# Fitting a nanobody to the loops of a Vibrio DUF2505 protein

The binder covers a largely nonpolar surface on a DUF2505 domain-containing protein from Vibrio, formed mainly by three loops. It is a nanobody of 112 residues, numbered sequentially along the chain, as is the target. Structures and outcomes here are all computed, so every verdict on binding is a prediction from a modeled interface.

Target sequence: MKRIELVHAYAAPLDEVIRFFSETDLIEEKYSKLGARYTRVRELVETDDGFRTRTEREVPAQVPSVLKAVLGASNQIRQQEQWHWLDDDTISCDLVVEIVGVPVTVQGEMRLIAFDDNQRCENHVTISVSSSLPFVGSTLRDFVAKDIKRLAEAEYEHIQQQVAVSAA

Starting nanobody: EVQLVESGGGLVQAGGSLRLSCVASGITLGDGINAWYRQPPGNERDWVATILGDKIEYADSVKGRFTVSRDNAKNTLYLQMNSLEPEDTATYYCWDGSAKIWGQGTLVTVSS

Modelled complex:
């Protein structure tokens, strides 16, 4: 199992940052900027203590040559996010990512925390990657984990840029 | 239509042998990555063997007993299973990485 831990700091209120996970147009634009095609928000539902999303997208495979025969030209990604408020200043997410037909398991958590009277916030991200291909799967697992980290950092940069523009 | 179809499963006595076949249609296996998995009754799917080009890897539990091969003229992946044990009882699945698909599975039962 490969574990990724990230802390993404935003000079913006939590309420502005959460929109990129809870609003259809912002979700679709976000994934389009990260290089995804055919992004669909299949479910966006309010719950008693938060909301749930289910999304699908096609992502070009950016694989090392040793894995090119495994992952092909693109992958179909299915992602489920269950967000729930813990208190007035904290919302958390349980995250599951499916790469269709690829024998890896991707699970994670996000915790978005407001600071300084909601003038800034931090997203604490933990993602675990494991594979059902034991010996060959360590190479596949490590590549998937590296690519997930790269895309999570690009997502952060996109959101950071968008909330800075809106504040102007 | 793209699919993988496994065959060759059945009931066999411990110490016996079986050869499983996986015929691909709608895609070409070529020198890509293919694998065999198995799912014992009531358990999760376990990796058995992988072929990538000329490279082959096996799970420790089957090394020396099982042999994976690929015949590109017949577009078929094989699993030769020798010295079978009751613990080898499972549904066996083939997998193609390029198309990212599984076959339907073929049941192997090894009696003591």
């Amino acid at each position: 199992m490969k574990r990724i831990e990230l802390v993404h700091a935003y000079a913006a209120p939590l309420d502005e940052v959460i929109r990129f996970f809870s609003e259809t147009d912002l979700i679709e634009e976000k994934y389009s900027k990260l290089g995804a095609r055919y992004t669909r928000v299949r479910e966006l539902v309010e719950t008693d203590d938060g909301f749930r999303t289910r999304t699908e997208r096609e992502v070009p495979a950016q694989v090392p040559s040793v894995l090119k025969a495994v992952l092909g030209a693109s992958n179909q990604i299915r992602q489920q996010e269950q967000w729930h408020w813990l208190d007035d200043d904290t919302i958390s997410c349980d995250l599951v990512v499916e790469i269709v037909g690829v024998p890896v398991t991707v699970q994670g958590e996000m915790r978005l925390i407001a600071f300084d009277d909601n003038q800034r916030c931090e997203n604490h991200v933990t993602i675990s990657v494991s594979s059902s291909l034991p010996f060959v799967g360590s190479t596949l697992r490590d590549f998937v984990a590296k690519d997930i980290k790269r895309l999570a950092e690009a997502e952060y940069e996109h959101i950071q840029q968008q909330v800075a523009v809106s504040a102007a | 239509e793209v699919q993988l179809v496994e065959s060759g499963g059945g009931l066999v006595q411990a110490g016996g042998s079986l050869r499983l076949s996986c015929v691909a249609s709608g895609i070409t296996l070529g020198d890509g990555i293919n694998a065999w998995y198995r799912q014992p009754p009531g358990n999760e799917r376990d990796w058995v063997a992988t072929i990538l080009g000329d490279k082959i890897e096996y799970a420790d539990s089957v090394k020396g007993r099982f042999t994976v091969s690929r015949d590109n003229a017949k577009n078929t992946l094989y699993l030769q299973m020798n010295s079978l044990e009751p613990e080898d009882t499972a549904t066996y699945y083939c997998w193609d990485g390029s198309a990212k698909i599984w076959g339907q599975g073929t049941l192997v039962t090894v009696s003591s």

At the start, the nanobody's framework residues Tyr37 and Trp47 rest on target Pro103 and Pro134, respectively. Its CDR2 reaches target Phe135, while CDR3 meets the loops around target Val70 and Gly101. Each design is compared with the baseline, the best design up to that point.

## 1. L52Y

Leu52, in the binder's CDR2, has no steady contact with the target. What does tyrosine do here?

L52Y is predicted to strengthen binding and becomes the baseline. Tyr52 packs against target Phe135, although binder Lys100 loses a hydrogen bond to the backbone of target Leu71. The aromatic ring probably offers Phe135 a broad face that leucine lacks.

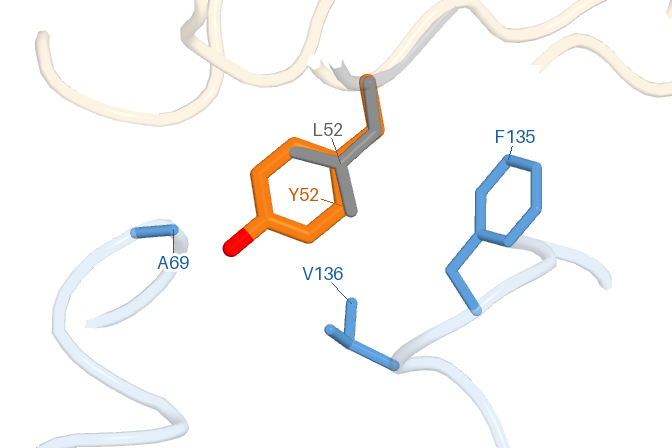
L52Y near target Ala69, Phe135 and Val136, with the old binder laid onto the new pose; in all close-ups the old side chain is gray, the new one orange and target residues blue. These views use one predicted model apiece and draw its polar contacts as dashes; the text goes by what most predictions agree on, which may be fewer bonds.

## 2. T50L

Binder Thr50, in CDR2, lies against target Pro134 and Phe135. How does the larger, nonpolar leucine compare?

The design is inferior by the score, so Thr50 stays. The model finds no reliable placement for this binder. Leucine suits its neighbors chemically, but may be too long for the space.

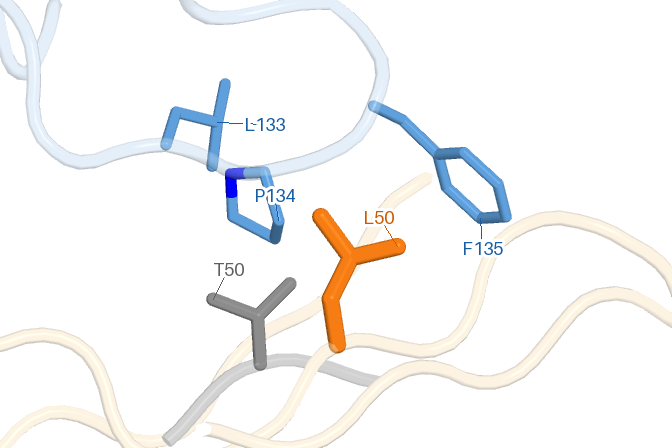
T50L beside target Leu133, Pro134 and Phe135.

## 3. Y52N

Binder Tyr52 rests on target Phe135. What follows if it becomes asparagine?

Predicted binding weakens sharply, and the baseline keeps tyrosine. The binder's position is uncertain, but a small polar amide is plausibly a poor substitute for a ring beside phenylalanine.

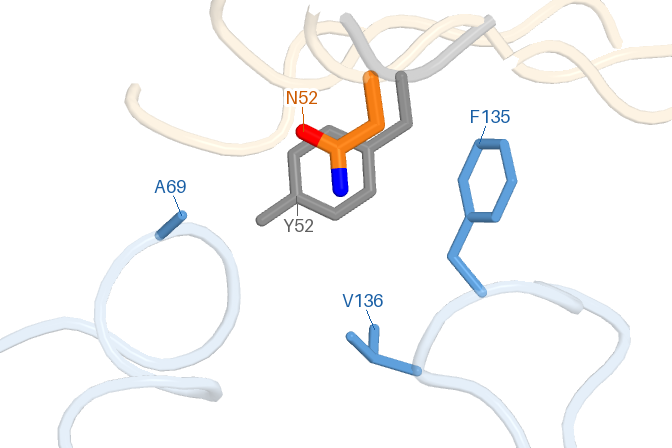
Y52N with target Ala69, Phe135 and Val136.

## 4. K55L

Lys55, in the binder's CDR2, also touches target Phe135. How does leucine fare in its place?

K55L is far inferior by the score and is dropped. No convincing complex emerges. Lysine may lay its long carbon chain on the ring while keeping its charge in water, an arrangement leucine cannot copy.

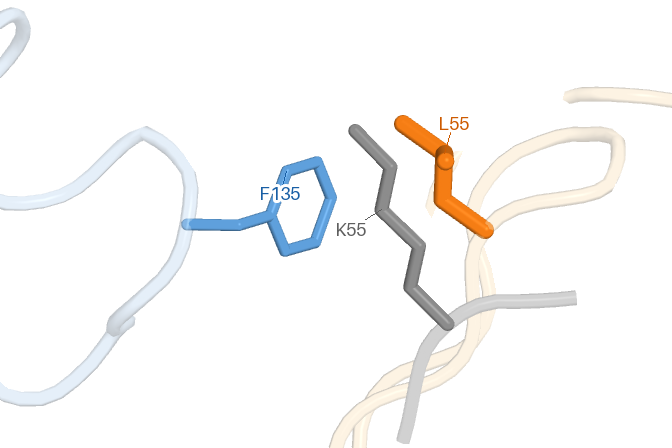
K55L next to target Phe135.

## 5. G97A

Gly97, in the binder's CDR3, only grazes target Ala69 and Val70. What is the effect of adding a methyl group?

The substitution is predicted to weaken binding greatly, and glycine remains. With no dependable model, the cause is an inference: either there is no room for a side chain, or CDR3 needs a backbone shape that glycine adopts most easily.

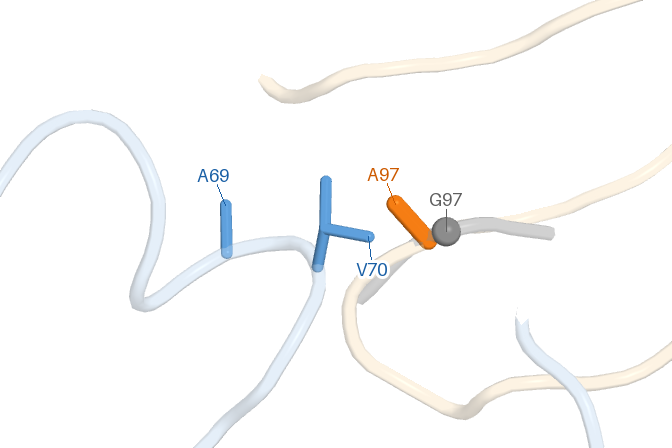
G97A near target Ala69 and Val70.

## 6. W95F

Binder Trp95, in CDR3, contacts target Val70, Pro103 and Leu133 and hydrogen-bonds to the backbone of target Gly101. How does phenylalanine compare?

By the score it is much inferior, so the baseline stands. The docking is unresolved. Phenylalanine has a smaller ring and no NH donor, so it probably gives up both the hydrogen bond and some packing across the three loops.

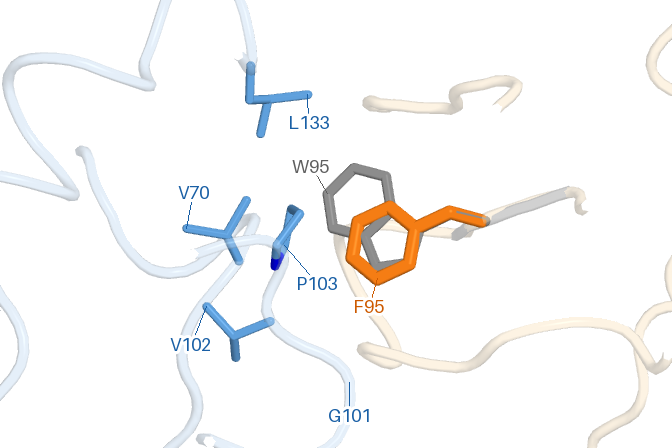
W95F laid onto the earlier pose, among target Val70, Gly101, Pro103 and Leu133.

## 7. G97V

Binder Gly97 sits at the edge of contact with target Ala69 and Val70. What happens with a branched valine?

A large weakening of binding is predicted, and G97V is discarded. Again the binder cannot be placed reliably. The result matches alanine's, suggesting that even a nonpolar side chain disturbs this spot.

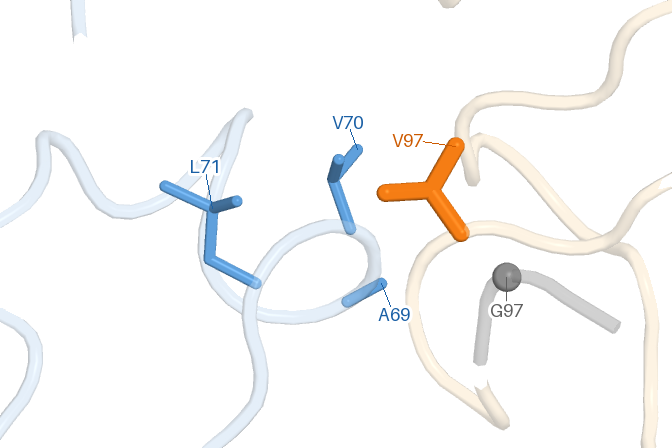
G97V near target Ala69, Val70 and Leu71.

## 8. E57Y and K100W

Binder Glu57, in CDR2, lies on target Pro134 and Phe135. Binder Lys100, in CDR3, touches target Val70, Gly101 and Val102, and hydrogen-bonds to Asn75 and the Ser74 backbone. What if both become aromatic?

The pair is far inferior by the score, and neither substitution is kept. There is no trustworthy structure to inspect. Bulky rings may fit poorly where flexible, charged chains lay, but either substitution could be responsible.

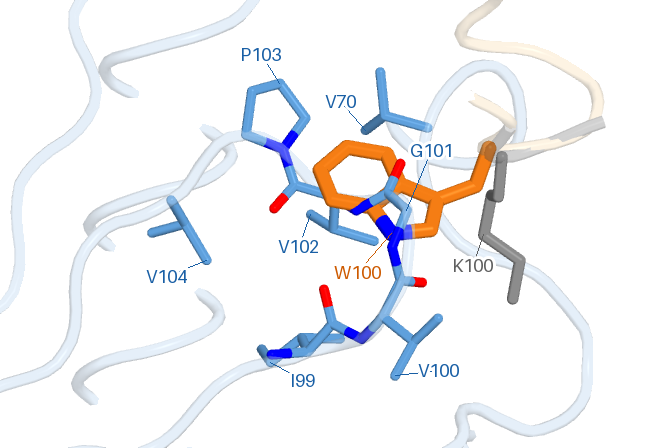
K100W laid onto the earlier pose, near target Val70, Gly101, Val102 and Pro103.

## 9. K100R and I101L

Binder Lys100 spans the target's Val70 and Gly101 loops, while its CDR3 neighbor Ile101 just brushes target Gly101. How do arginine and leucine fare together?

They are predicted to strengthen binding greatly, and both enter the baseline. Arg100 packs on target Val70, Gly101, Val102 and now Leu71, without lysine's two hydrogen bonds. Leu101 remains marginal. Arginine's longer reach and flat end may cover the loops better, though the two substitutions cannot be credited separately.

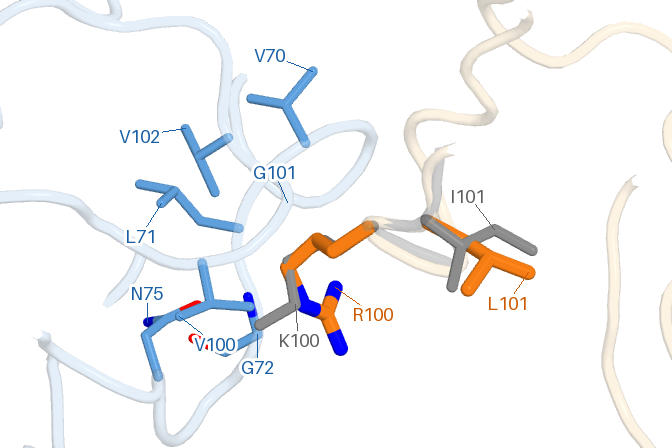
K100R and I101L with target Val70, Leu71, Gly101 and Val102.

## 10. I33V and E57L

Binder Ile33, in CDR1, bridges target Ala69 and Leu133, and binder Glu57 meets Pro134 and Phe135. What comes of shortening the first and making the second nonpolar?

Predicted binding is much weaker, leaving the baseline unchanged. The model does not settle on a complex. Valine may be too short to bridge the loops, or leucine may be unsuited to a site that held a charge; this design cannot distinguish the two.

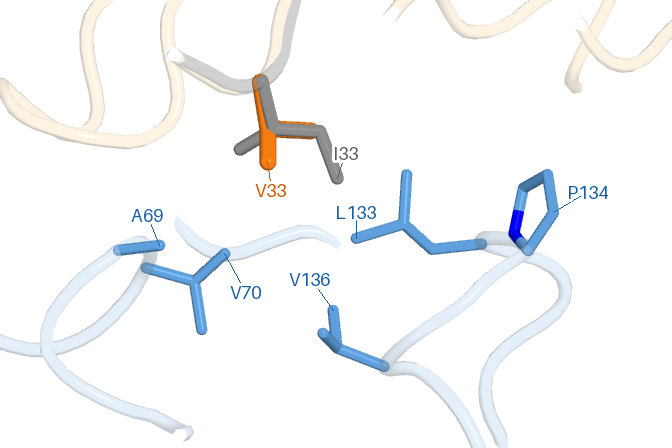
I33V laid onto the earlier pose, near target Ala69, Val70 and Leu133.

## 11. R100Q

Binder Arg100 lies across target Val70, Leu71, Gly101 and Val102. How does glutamine do there?

R100Q proves far inferior by the score, and arginine is retained. Its binding mode is unclear. Glutamine is both shorter and neutral, so the missing ingredient could be reach, charge or both.

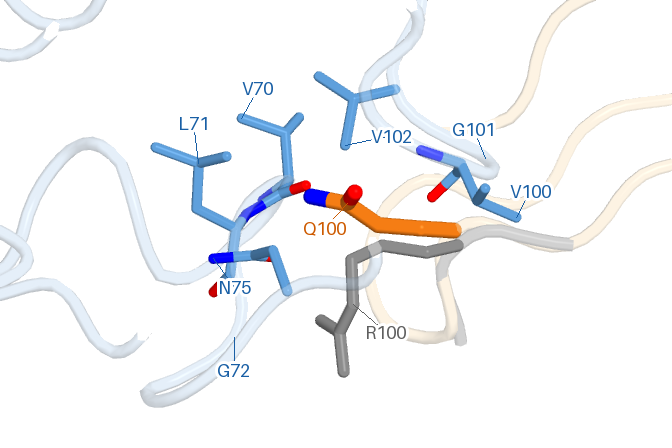
R100Q laid onto the earlier pose, near target Val70, Leu71, Gly101 and Val102.

## 12. Y52S

Binder Tyr52 presents its ring to target Phe135. What happens with serine, a hydroxyl without the ring?

The substitution is predicted to weaken binding, so Tyr52 stays. Ser52 still touches Phe135. Binder Trp47 gains contact with target Ser132 and binder Arg100 with Gly72, while binder Ile33 loses Ala69. These gains apparently do not make up for the lost ring and the lost contact.

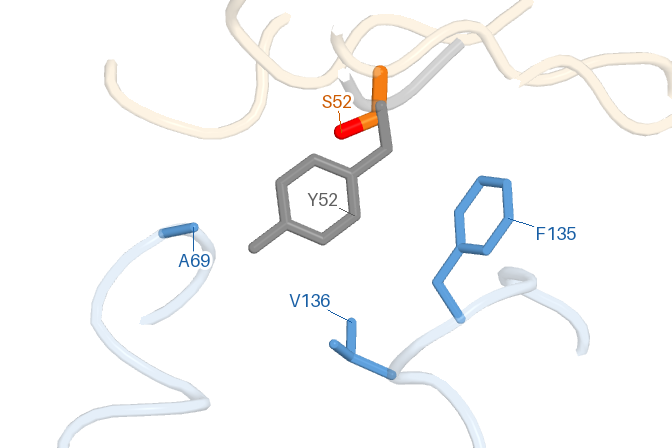
Y52S with target Ala69, Phe135 and Val136.

## 13. E57Y and L101F

Binder Glu57 contacts target Pro134 and Phe135, and binder Leu101 scarcely meets target Gly101. What does a ring at each position do?

The score marks this design as greatly inferior, and it is set aside without a credible model of the complex. Every design replacing Glu57 has fared badly, which hints that glutamate matters, but each carries a second substitution.

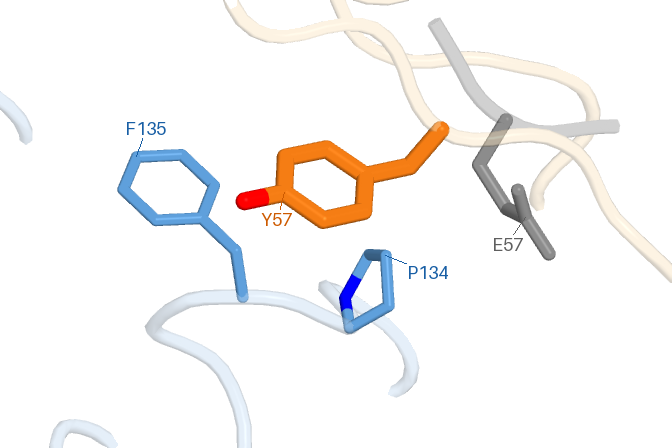
E57Y beside target Pro134 and Phe135.

## 14. K55I and W95Y

Binder Lys55 leans on target Phe135. Binder Trp95 touches target Val70, Pro103 and Leu133 and bonds to the Gly101 backbone. How do isoleucine and tyrosine compare?

Together they are predicted to weaken binding severely, and the baseline holds. The binder's placement is doubtful. Similar substitutions, K55L and W95F, each did badly alone, so both may contribute. Tyrosine can donate a hydrogen bond, but from a different position than tryptophan.

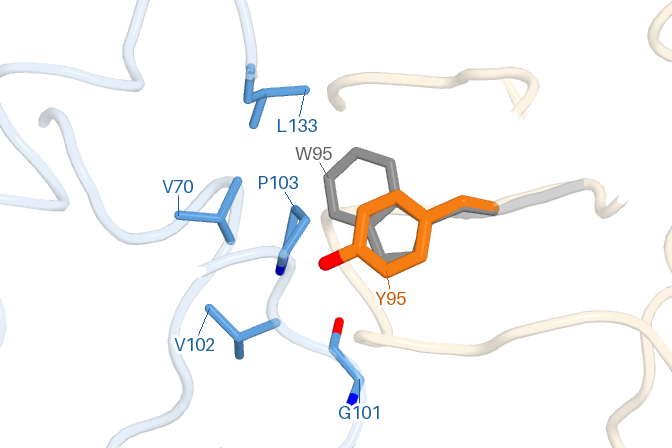
W95Y laid onto the earlier pose, among target Val70, Gly101, Pro103 and Leu133.

## 15. Y52W and W95L

Binder Tyr52 meets target Phe135, while binder Trp95 joins all three target loops. What if the first grows to tryptophan and the second shrinks to leucine?

This combination is far inferior by the score and is not carried forward. No reliable complex is found. Losing Trp95 could explain that alone, so little can be concluded about tryptophan at position 52.

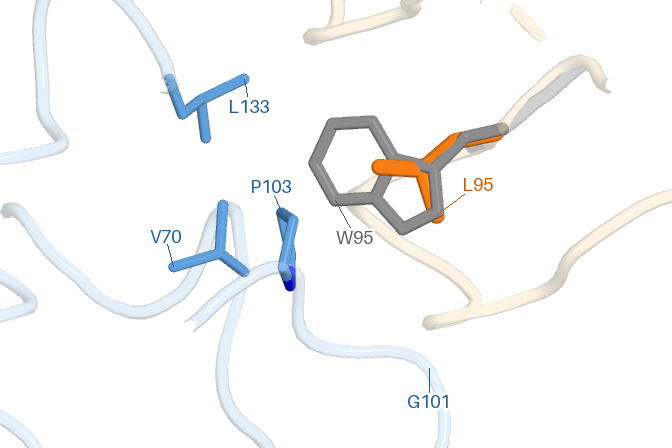
W95L laid onto the earlier pose, among target Val70, Gly101, Pro103 and Leu133.

## 16. T50V

Binder Thr50 sits against target Pro134 and Phe135. What does valine, with a methyl in place of the hydroxyl, do?

T50V is superior by the score and becomes the baseline. Val50 keeps both contacts and adds target Leu133. Binder Trp47 now packs on target Ser132 and hydrogen-bonds to its side chain and backbone, while binder Tyr37 loses Pro103. Unlike leucine, valine preserves threonine's shape, so it probably adds nonpolar surface without crowding.

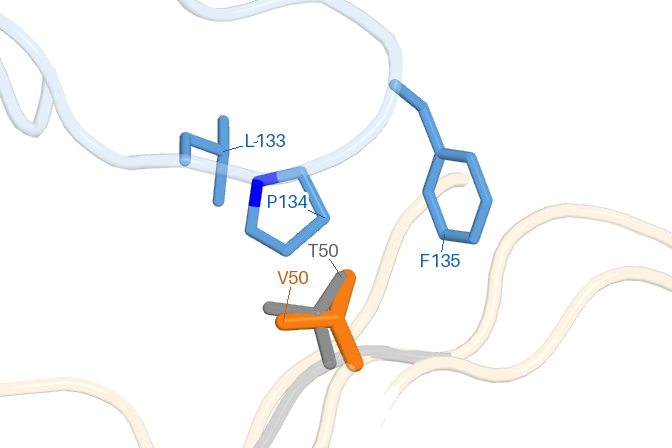
T50V beside target Leu133, Pro134 and Phe135.

## What this target wants from a binder

The best design carries T50V, L52Y, K100R and I101L. It is far superior to the start by the score, and its interface is modeled with confidence.

Final nanobody: EVQLVESGGGLVQAGGSLRLSCVASGITLGDGINAWYRQPPGNERDWVAVIYGDKIEYADSVKGRFTVSRDNAKNTLYLQMNSLEPEDTATYYCWDGSARLWGQGTLVTVSS

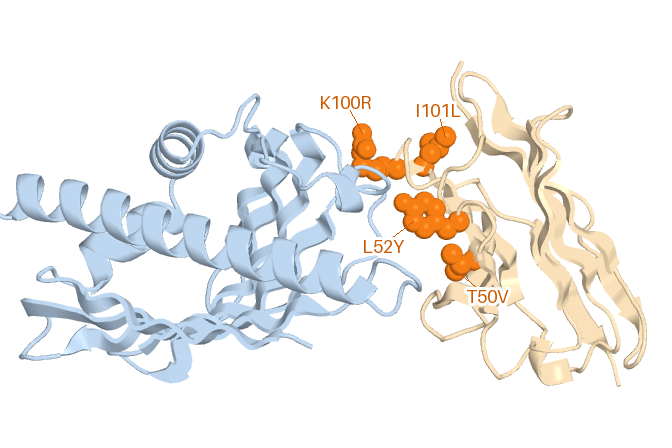
The whole final complex, with the target pale blue, the binder pale orange and side chains that differ from the start as orange spheres.

Around target Leu133, Pro134 and Phe135, the predictions favor a compact nonpolar valine at binder position 50 and a tyrosine at 52, which in the final model also touches target Ala69. They support keeping Lys55 and, less certainly, Glu57 and Ile33. Binder Trp47 adds hydrogen bonds to target Ser132, though it is never varied.

In the binder's CDR3, they favor Trp95 for its broad ring and hydrogen bond to target Gly101, glycine at 97, and a long, positively charged arginine at 100. Ser98 pairs backbone to backbone with target Ala69, and the contribution of Leu101 is unresolved.

The predictions argue against leucine at binder positions 50 and 55, small polar residues at 52, smaller side chains at 95, added bulk at 97 and glutamine at 100. Although this surface is nonpolar, they favor extra hydrophobic character only where its shape fits.